Side-chain requirements of a minibinder against a PRD domain-containing protein

A helix-borne phenylalanine lay at the heart of the binding site on the target, a PRD domain-containing protein from Eubacteriales. The site also included an acidic cluster and a hydrophobic patch, and a 77-residue minibinder engaged it mainly through its second and third helices. All structures and outcomes reported here were computed from a structural model and, although plausible, have not been verified by experiment.

Target sequence: MNIFIKWKGEGALRSEKKYKVMKALNNNVILAQELSEKKEMILIGKGIGYGKKESKIVSISDDQVEKRFFKFNSKTKEKYLQLLEELEGEVIGVCEEIISIAESRLGALDQYVHVVLTDHVGFAIERLKNGIEITNPFLYEIKSLYDEEFRIGKIGQKLIKDRMNIEIPDEEAGFIALHIHSAREKKNIKETVKNTRLISEIIEKIKVRLNVELKPDELAYHRLLNHVKASIKRLETNRCIENPLIDTIKKDMKGSFNIAKEIGMHIKKNKNMEVPEGELGYLSIHIERLKRVSKIT

Starting binder sequence: MITKEQILERIDITKEALEKNKGDPDKRRELRKVLRWFEQILLTYEEFIEPDPGNIPNNKALQQALDYGDRQLKKVV

Modelled complex:
């Protein structure tokens, strides 16, 4: 037995597979068909796309592959194939790298993210090439509410610069974060934006009613946003808290409780869900704390 | 002031152009790019402008995007 054949055979049989290259999207991403199972896959790995040409059969070891995406449902696959015809391969490739990183850090994402994120980033890049401004009215809310996803959006910003020499603004990193968050929660982007807007509106109502300034980069702003987010999540999941001190709150924090009731009516209108008194009490405590802190400082 | 009806009109015109060009794959590909462009404008409008019509912070940017789409449609048609 040739020792070279034995070493190569053991490593190759366990770690190498043959692929037909369908498209090299960038130096790190290819679309390929695994020949043994005839399954189309997106392969991501450092240098995996370098020198790979369409229709070429290549052997790729498993240790070269950082991530595989496969078994897309028919809707996702159909839309993805359309994007391959309509977008530059570099755009698709960098978005797959972003999604790979997002799955590494956050866990599995809804498959349709491969379509919606890629389509959105392609739209953003084309706007930037043509001098069209990208605006995001919720950038500060996104940074506070979806910090993990925003950090991935910032990585995406760096990747797009490195792969394509295009500087996307933080506003677009925010949109990437929204798409990643939506995919993580298995929700469409419209629902995520609606909740982000609702939280922003509640914070603004509190600021106006208390006549206080809360700058978006302040800790008090971040805390208030996240308290409101937590309250809405408990409402959506039917896990609302009870407040044994509700009568004391109504008596001793009347102003803050009245503001909480206004917020409760706004939430009801937006989500068509009653806000129980226990949640209003919770909100009242945080409103009262903000009120008292602003007077000291 | 950009309206939803203006965006929908462009989508309809682009869909009609797709129907008229069933036998031209290259032209259809360009028309699908234009359709996707206008559909993204509609999504942006529905997410950020329609829920808050009295405060439209990105209306200028959406108007610029609409105008770009119109130029791309004229190139294909």
């Amino acid at each position: 037995m040739n020792i070279f054949i034995k070493w190569k055979g053991e490593g190759a049989l366990r770690s190498e597979k043959k692929y037909k290259v369908m498209k090299a999207l960038n130096n790190n991403v290819i679309l390929a068909q695994e020949l043994s199972e005839k399954k189309e896959m997106i392969l991501i790995g450092k240098g995996i796309g370098y020198g790979k040409k369409e229709s070429k059969i290549v052997s790729i070891s498993d240790d070269q592959v950082e991530k595989r995406f496969f078994k897309f449902n028919s809707k996702t696959k159909e839309k993805y194939l359309q994007l391959l015809e309509e977008l530059e391969g570099e755009v698709i490739g960098v978005c797959e790298e972003i999604i790979s990183i997002a799955e590494s850090r956050l866990g599995a994402l809804d498959q349709y993210v491969h379509v919606v994120l890629t389509d959105h980033v392609g739209f953003a890049i084309e706007r930037l090439k043509n001098g069209i401004e990208i605006t995001n009215p919720f950038l500060y809310e996104i940074k506070s509410l979806y910090d993990e996803e925003f950090r991935i959006g910032k990585i995406g910003q760096k990747l797009i610069k490195d792969r394509m020499n295009i500087e996307i603004p933080d506003e677009e990193a925010g949109f990437i974060a929204l798409h990643i968050h939506s995919a993580r929660e298995k929700k469409n982007i419209k629902e995520t934006v609606k909740n982000t807007r609702l939280i922003s509106e509640i914070i603004e109502k509190i600021k106006v009613r208390l006549n206080v300034e809360l700058k978006p980069d302040e800790l008090a702003y971040h805390r208030l946003l996240n308290h409101v987010k937590a309250s809405i999540k408990r409402l959506e999941t039917n896990r609302c808290i009870e407040n044994p001190l509700i009568d004391t709150i109504k008596k001793d924090m009347k102003g803050s409780f009245n503001i909480a009731k206004e917020i409760g009516m706004h939430i009801k209108k937006n989500k068509n869900m009653e806000v129980p008194e226990g949640e209003l009490g919770y909100l009242s405590i945080h409103i009262e704390r903000l009120k008292r802190v602003s007077k000291i400082t | 002031m950009i309206t939803k009806e203006q965006i929908l009109e462009r989508i309809d015109i682009t869909k009609e152009a797709l129907e008229k060009n069933k036998g031209d794959p290259d032209k259809r590909r360009e028309l699908r790019k234009v359709l996707r462009w206008f559909e993204q404008i509609l999504l942006t409008y529905e997410e950020f402008i329609e829920p808050d019509p009295g405060n439209i912070p990105n209306n200028k940017a959406l108007q610029q995007a609409l105008d770009y789409g119109d130029r791309q449609l004229k190139k294909v048609v």

Each step altered the incumbent, meaning the best binder so far, and was compared with it. The first changed arginine 36 to lysine in helix 2, where the arginine lay against target Glu86 and Leu87 and formed salt bridges with Glu86 and Asp119. Predicted affinity fell sharply, and the variant could not be placed reliably on the target. Lysine kept the charge but probably lacked the reach and branched tip needed to span these acids.

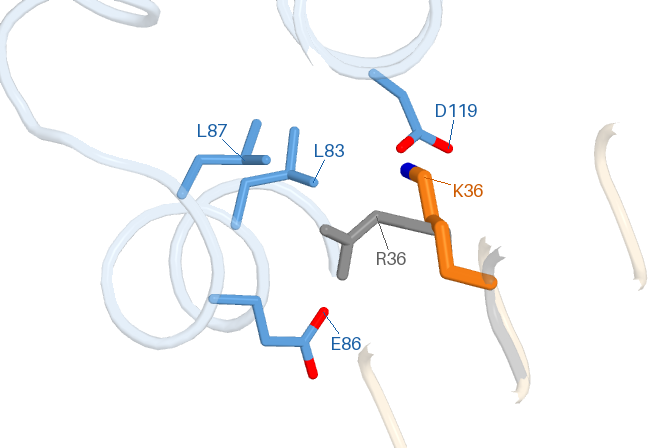
Arginine 36 (gray) to lysine (orange), overlaid on the earlier pose, with target Leu83, Glu86, Leu87 and Asp119 in blue. Dashes in these pictures mark polar contacts in a single prediction; the text follows the consensus of the predictions, so the two can differ.

The next step changed tyrosine 68 to glutamine in helix 3. The tyrosine had hydrogen-bonded to target Glu126 and rested against Glu126, Asn130 and Ile132. The variant scored far below the incumbent and had no dependable binding mode, suggesting that a flexible amide could not replace the ring's broad surface.

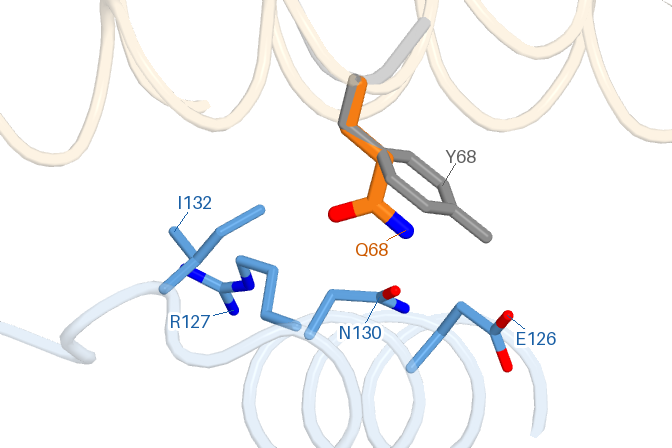
Tyrosine 68 to glutamine, overlaid on the earlier pose, with target Glu126, Arg127, Asn130 and Ile132.

Tryptophan 37 to serine was paired with asparagine 58 to serine. The tryptophan, in helix 2, had covered target Phe123, Glu126, Arg127 and Ile132, while the asparagine, in helix 3, met Thr135. Predicted affinity was essentially unchanged, and the incumbent stayed. Ser37 only grazed Phe123, whereas Ser58 hydrogen-bonded to Thr135, so a gain may have offset a loss.

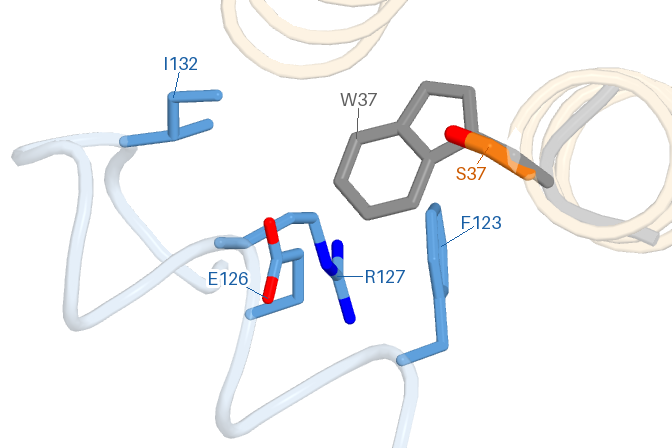
Tryptophan 37 to serine, with target Phe123, Glu126, Arg127 and Ile132.

Arginine 32 to lysine came with proline 57 to leucine. The arginine, in helix 2, had formed salt bridges with target Glu85 and Glu86; the proline, in helix 3, had no persistent target contact. Together they were predicted to destabilize the complex severely. No reliable pose emerged, and weaker charge pairing could not be distinguished from a disturbance of helix 3.

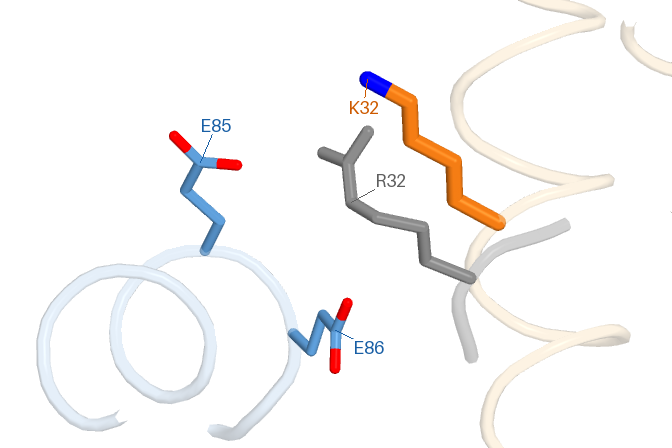
Arginine 32 to lysine, with target Glu85 and Glu86.

Glutamate 39 to asparagine altered a helix 2 position with no lasting target contact. Predicted affinity rose, and the variant became the incumbent. Asn39 likewise stayed clear of the target, but binder Arg32 and Gln40 gained packing against target Glu86 and Asp119, respectively. The benefit seemed indirect, perhaps reflecting less negative charge on a helix that faced acidic residues.

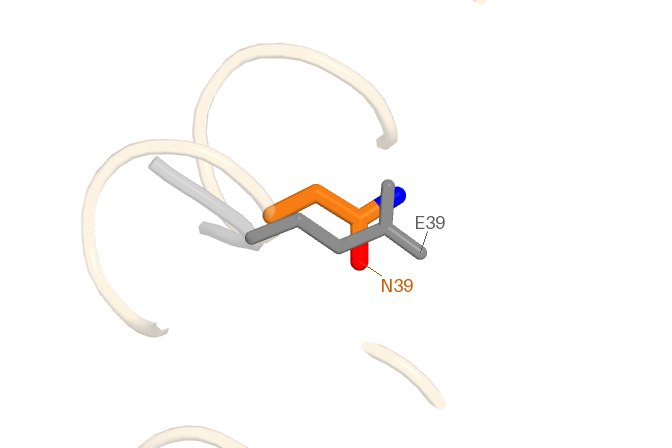
Glutamate 39 to asparagine, with no target residue near enough to be drawn.

Phenylalanine 48 to methionine replaced a helix 2 ring seated among target Pro137, Phe138, Phe175 and Val193. The substitution was predicted to diminish binding greatly, and the binder's placement became uncertain. This hydrophobic patch plausibly preferred a rigid aromatic ring to a flexible chain.

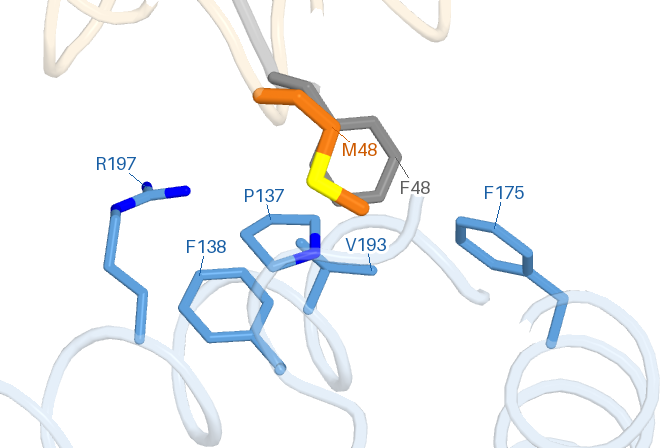
Phenylalanine 48 to methionine, with target Pro137, Phe138, Phe175, Val193 and Arg197.

In the loop between binder helices 2 and 3, asparagine 55 to methionine changed a residue that only brushed target Pro137. Predicted affinity fell steeply, with no trustworthy pose. So slight a contact did not explain the loss, although asparagine may have supported the loop's shape.

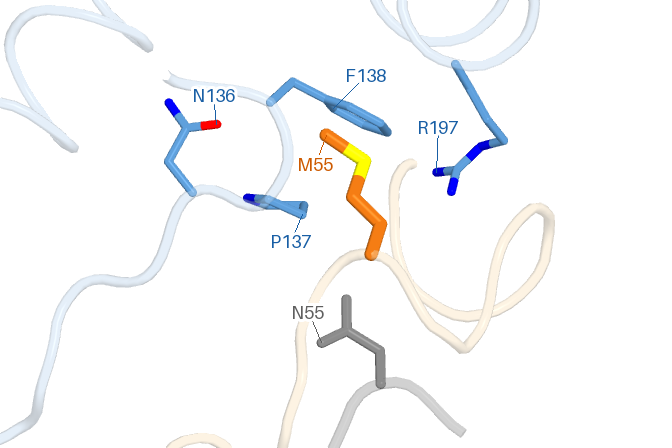
Asparagine 55 to methionine, overlaid on the earlier pose, with target Asn136, Pro137, Phe138 and Arg197.

Arginine 29 to glutamine, in helix 2, was combined with asparagine 55 to isoleucine. The old residues had lightly touched target Glu85 and Pro137, respectively. This variant scored far below the incumbent and found no clear position on the target. Neither substitution was isolated, but the result again fitted a loop intolerant of hydrophobic replacements at position 55.

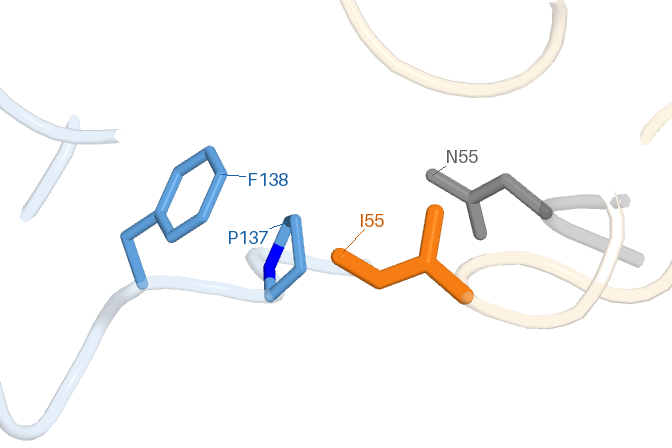
Asparagine 55 to isoleucine, with target Pro137 and Phe138.

Phenylalanine 48 to methionine recurred alongside alanine 65 to glycine. The ring had occupied the hydrophobic patch, and the alanine, in helix 3, had skimmed target Ile132. The pair was predicted to diminish binding. Both new residues kept the old contacts, although binder Gln40 lost its packing against target Asp119. Methionine apparently filled the patch less well, but the contacts did not explain why the pair fared better than methionine alone.

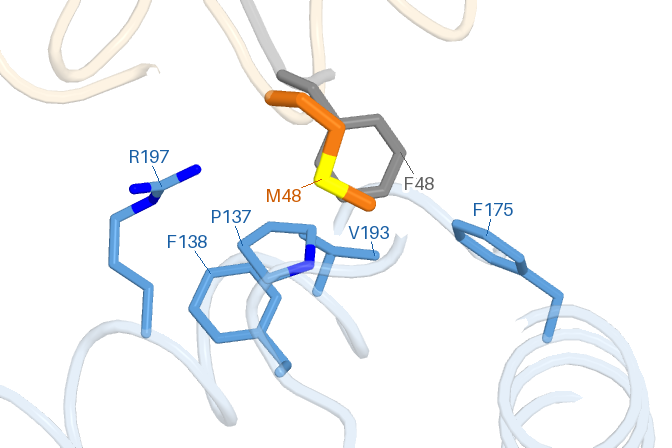
Phenylalanine 48 to methionine, with target Pro137, Phe138, Phe175, Val193 and Arg197.

Arginine 32 to tyrosine exchanged the salt-bridge partner of target Glu85 and Glu86 for a neutral ring. A large fall in predicted affinity followed, and no bound arrangement was well supported. The acidic cluster presumably needed a positive charge here.

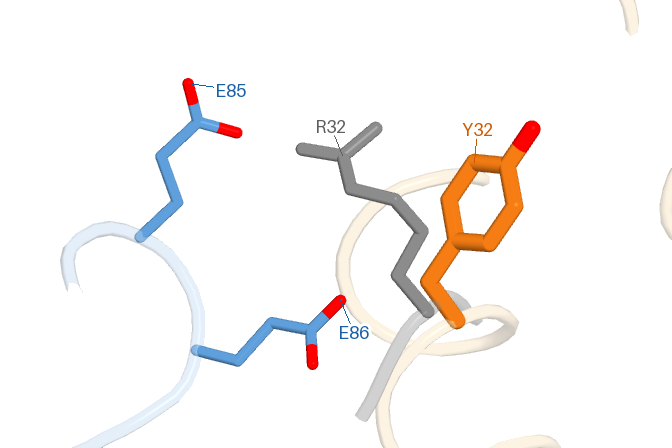
Arginine 32 to tyrosine, with target Glu85 and Glu86.

Asparagine 58 to histidine altered a residue that, in this incumbent, hydrogen-bonded to target Thr135. It was predicted to destabilize the complex strongly and left the pose unresolved. The ring may have been too bulky to sit against the target loop.

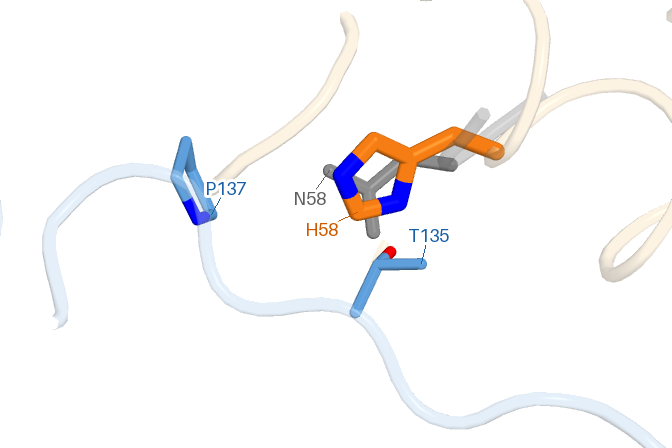
Asparagine 58 to histidine, with target Thr135 and Pro137.

Isoleucine 41 to leucine reshaped a helix 2 side chain that leaned on target Phe123. The variant scored about level with the incumbent and was not retained. Leu41 made only glancing contact with Phe123, implying some tolerance for looser packing.

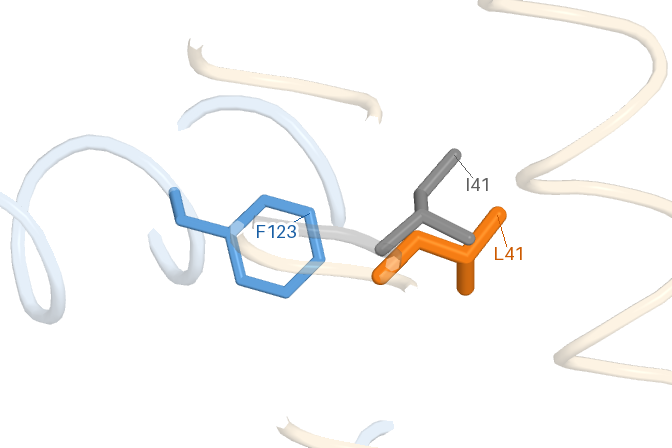
Isoleucine 41 to leucine, with target Phe123.

Glutamate 47 to leucine changed a helix 2 residue whose only steady contact in the incumbent was a backbone hydrogen bond to target Arg197. Predicted affinity rose sharply, making this the new incumbent. Leu47 kept that bond and nestled against target Ile189, Lys190 and Val193. Binder Arg29, Leu43 and Glu46 also gained packing against target Glu85, Ile189 and Lys190, respectively. Despite its positive charges, this target helix apparently offered a nonpolar surface, including the lysine's hydrocarbon stem, that suited leucine.

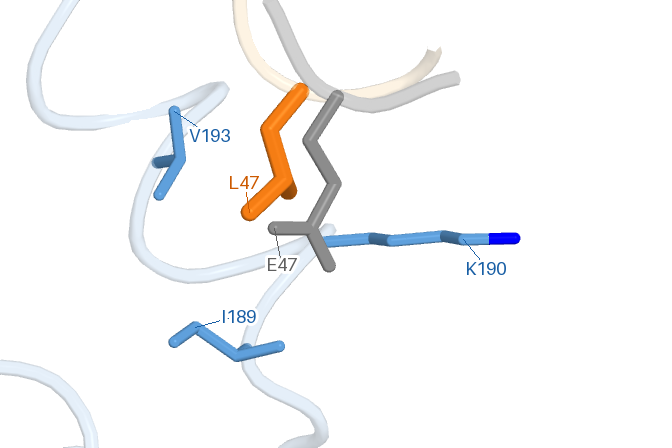
Glutamate 47 to leucine, with target Ile189, Lys190 and Val193.

Tryptophan 37 to asparagine replaced the ring lying across target Phe123, Glu126, Arg127 and Ile132. The variant scored below the incumbent. Asn37 reached only Phe123, so the smaller polar side chain probably buried too little surface, with no accompanying substitution to compensate.

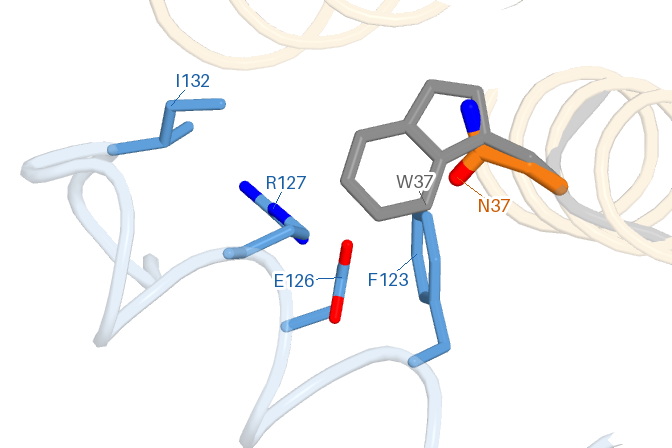
Tryptophan 37 to asparagine, with target Phe123, Glu126, Arg127 and Ile132.

Phenylalanine 48 to aspartate revisited the contact with target Pro137, Phe138, Phe175 and Val193. It was predicted to diminish binding severely. Asp48 merely skirted target Thr135, Pro137 and Arg197, although binder Asn58 gained packing against Thr135. A short, charged side chain was probably unable to fill the patch and costly to bury.

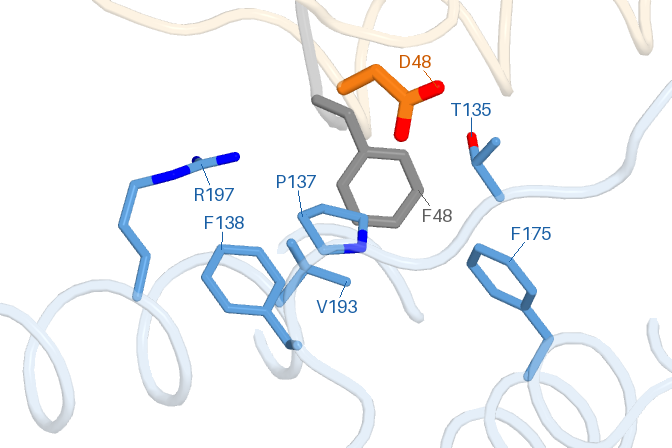
Phenylalanine 48 to aspartate, with target Thr135, Pro137, Phe138, Phe175, Val193 and Arg197.

Tryptophan 37 to phenylalanine was joined by asparagine 58 to threonine. The tryptophan had contacted target Phe123, Glu126, Arg127 and Ile132, and the asparagine had hydrogen-bonded to Thr135. The pair was predicted to boost binding and was retained. Phe37 kept all those partners except Ile132, Thr58 preserved the hydrogen bond, and binder Glu46 lost its packing against target Lys190. These contacts did not explain the gain, and neither substitution could be credited alone.

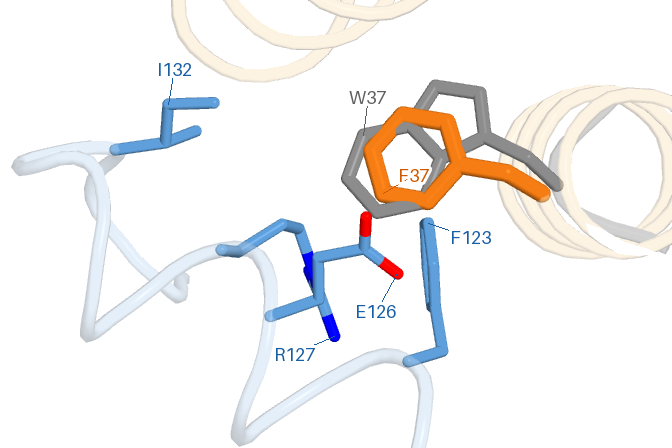
Tryptophan 37 to phenylalanine, with target Phe123, Glu126, Arg127 and Ile132.

That variant was the best overall, differing from the start by Phe37, Asn39, Leu47 and Thr58. It scored far above the starting design, and its interface was predicted with confidence.

Final binder sequence: MITKEQILERIDITKEALEKNKGDPDKRRELRKVLRFFNQILLTYELFIEPDPGNIPTNKALQQALDYGDRQLKKVV

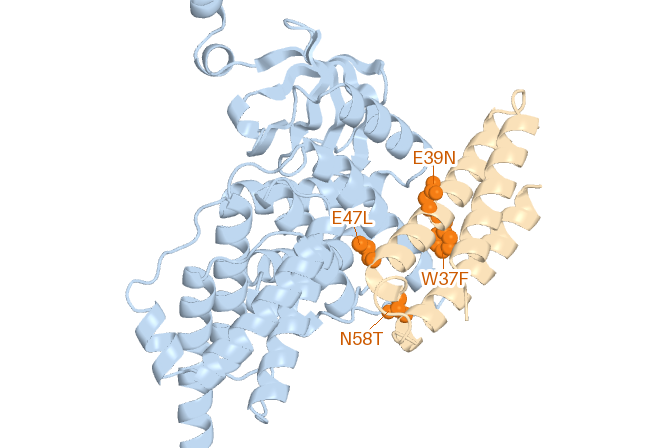
The final complex, with the target in pale blue, the binder in pale orange and side chains differing from the start as orange spheres.

Overall, the predictions favored arginines at binder positions 32 and 36 facing the target's acidic Glu85, Glu86 and Asp119, with neutral asparagine over glutamate at 39. They favored phenylalanine at 48 in the patch around target Phe138 and Phe175, leucine at 47 against Ile189, Lys190 and Val193, and tyrosine at 68 beside Glu126, Asn130 and Ile132. Target Phe123 accepted either isoleucine or leucine at binder position 41. The best pairing tried at 37 and 58 was a phenylalanine over Phe123 with a small hydrogen-bonding side chain at Thr135. The predictions argued against lysine at 36, tyrosine at 32, glutamine at 68, asparagine at 37, histidine at 58, loss of the ring at 48, and hydrophobic replacement of the binder's loop residue Asn55.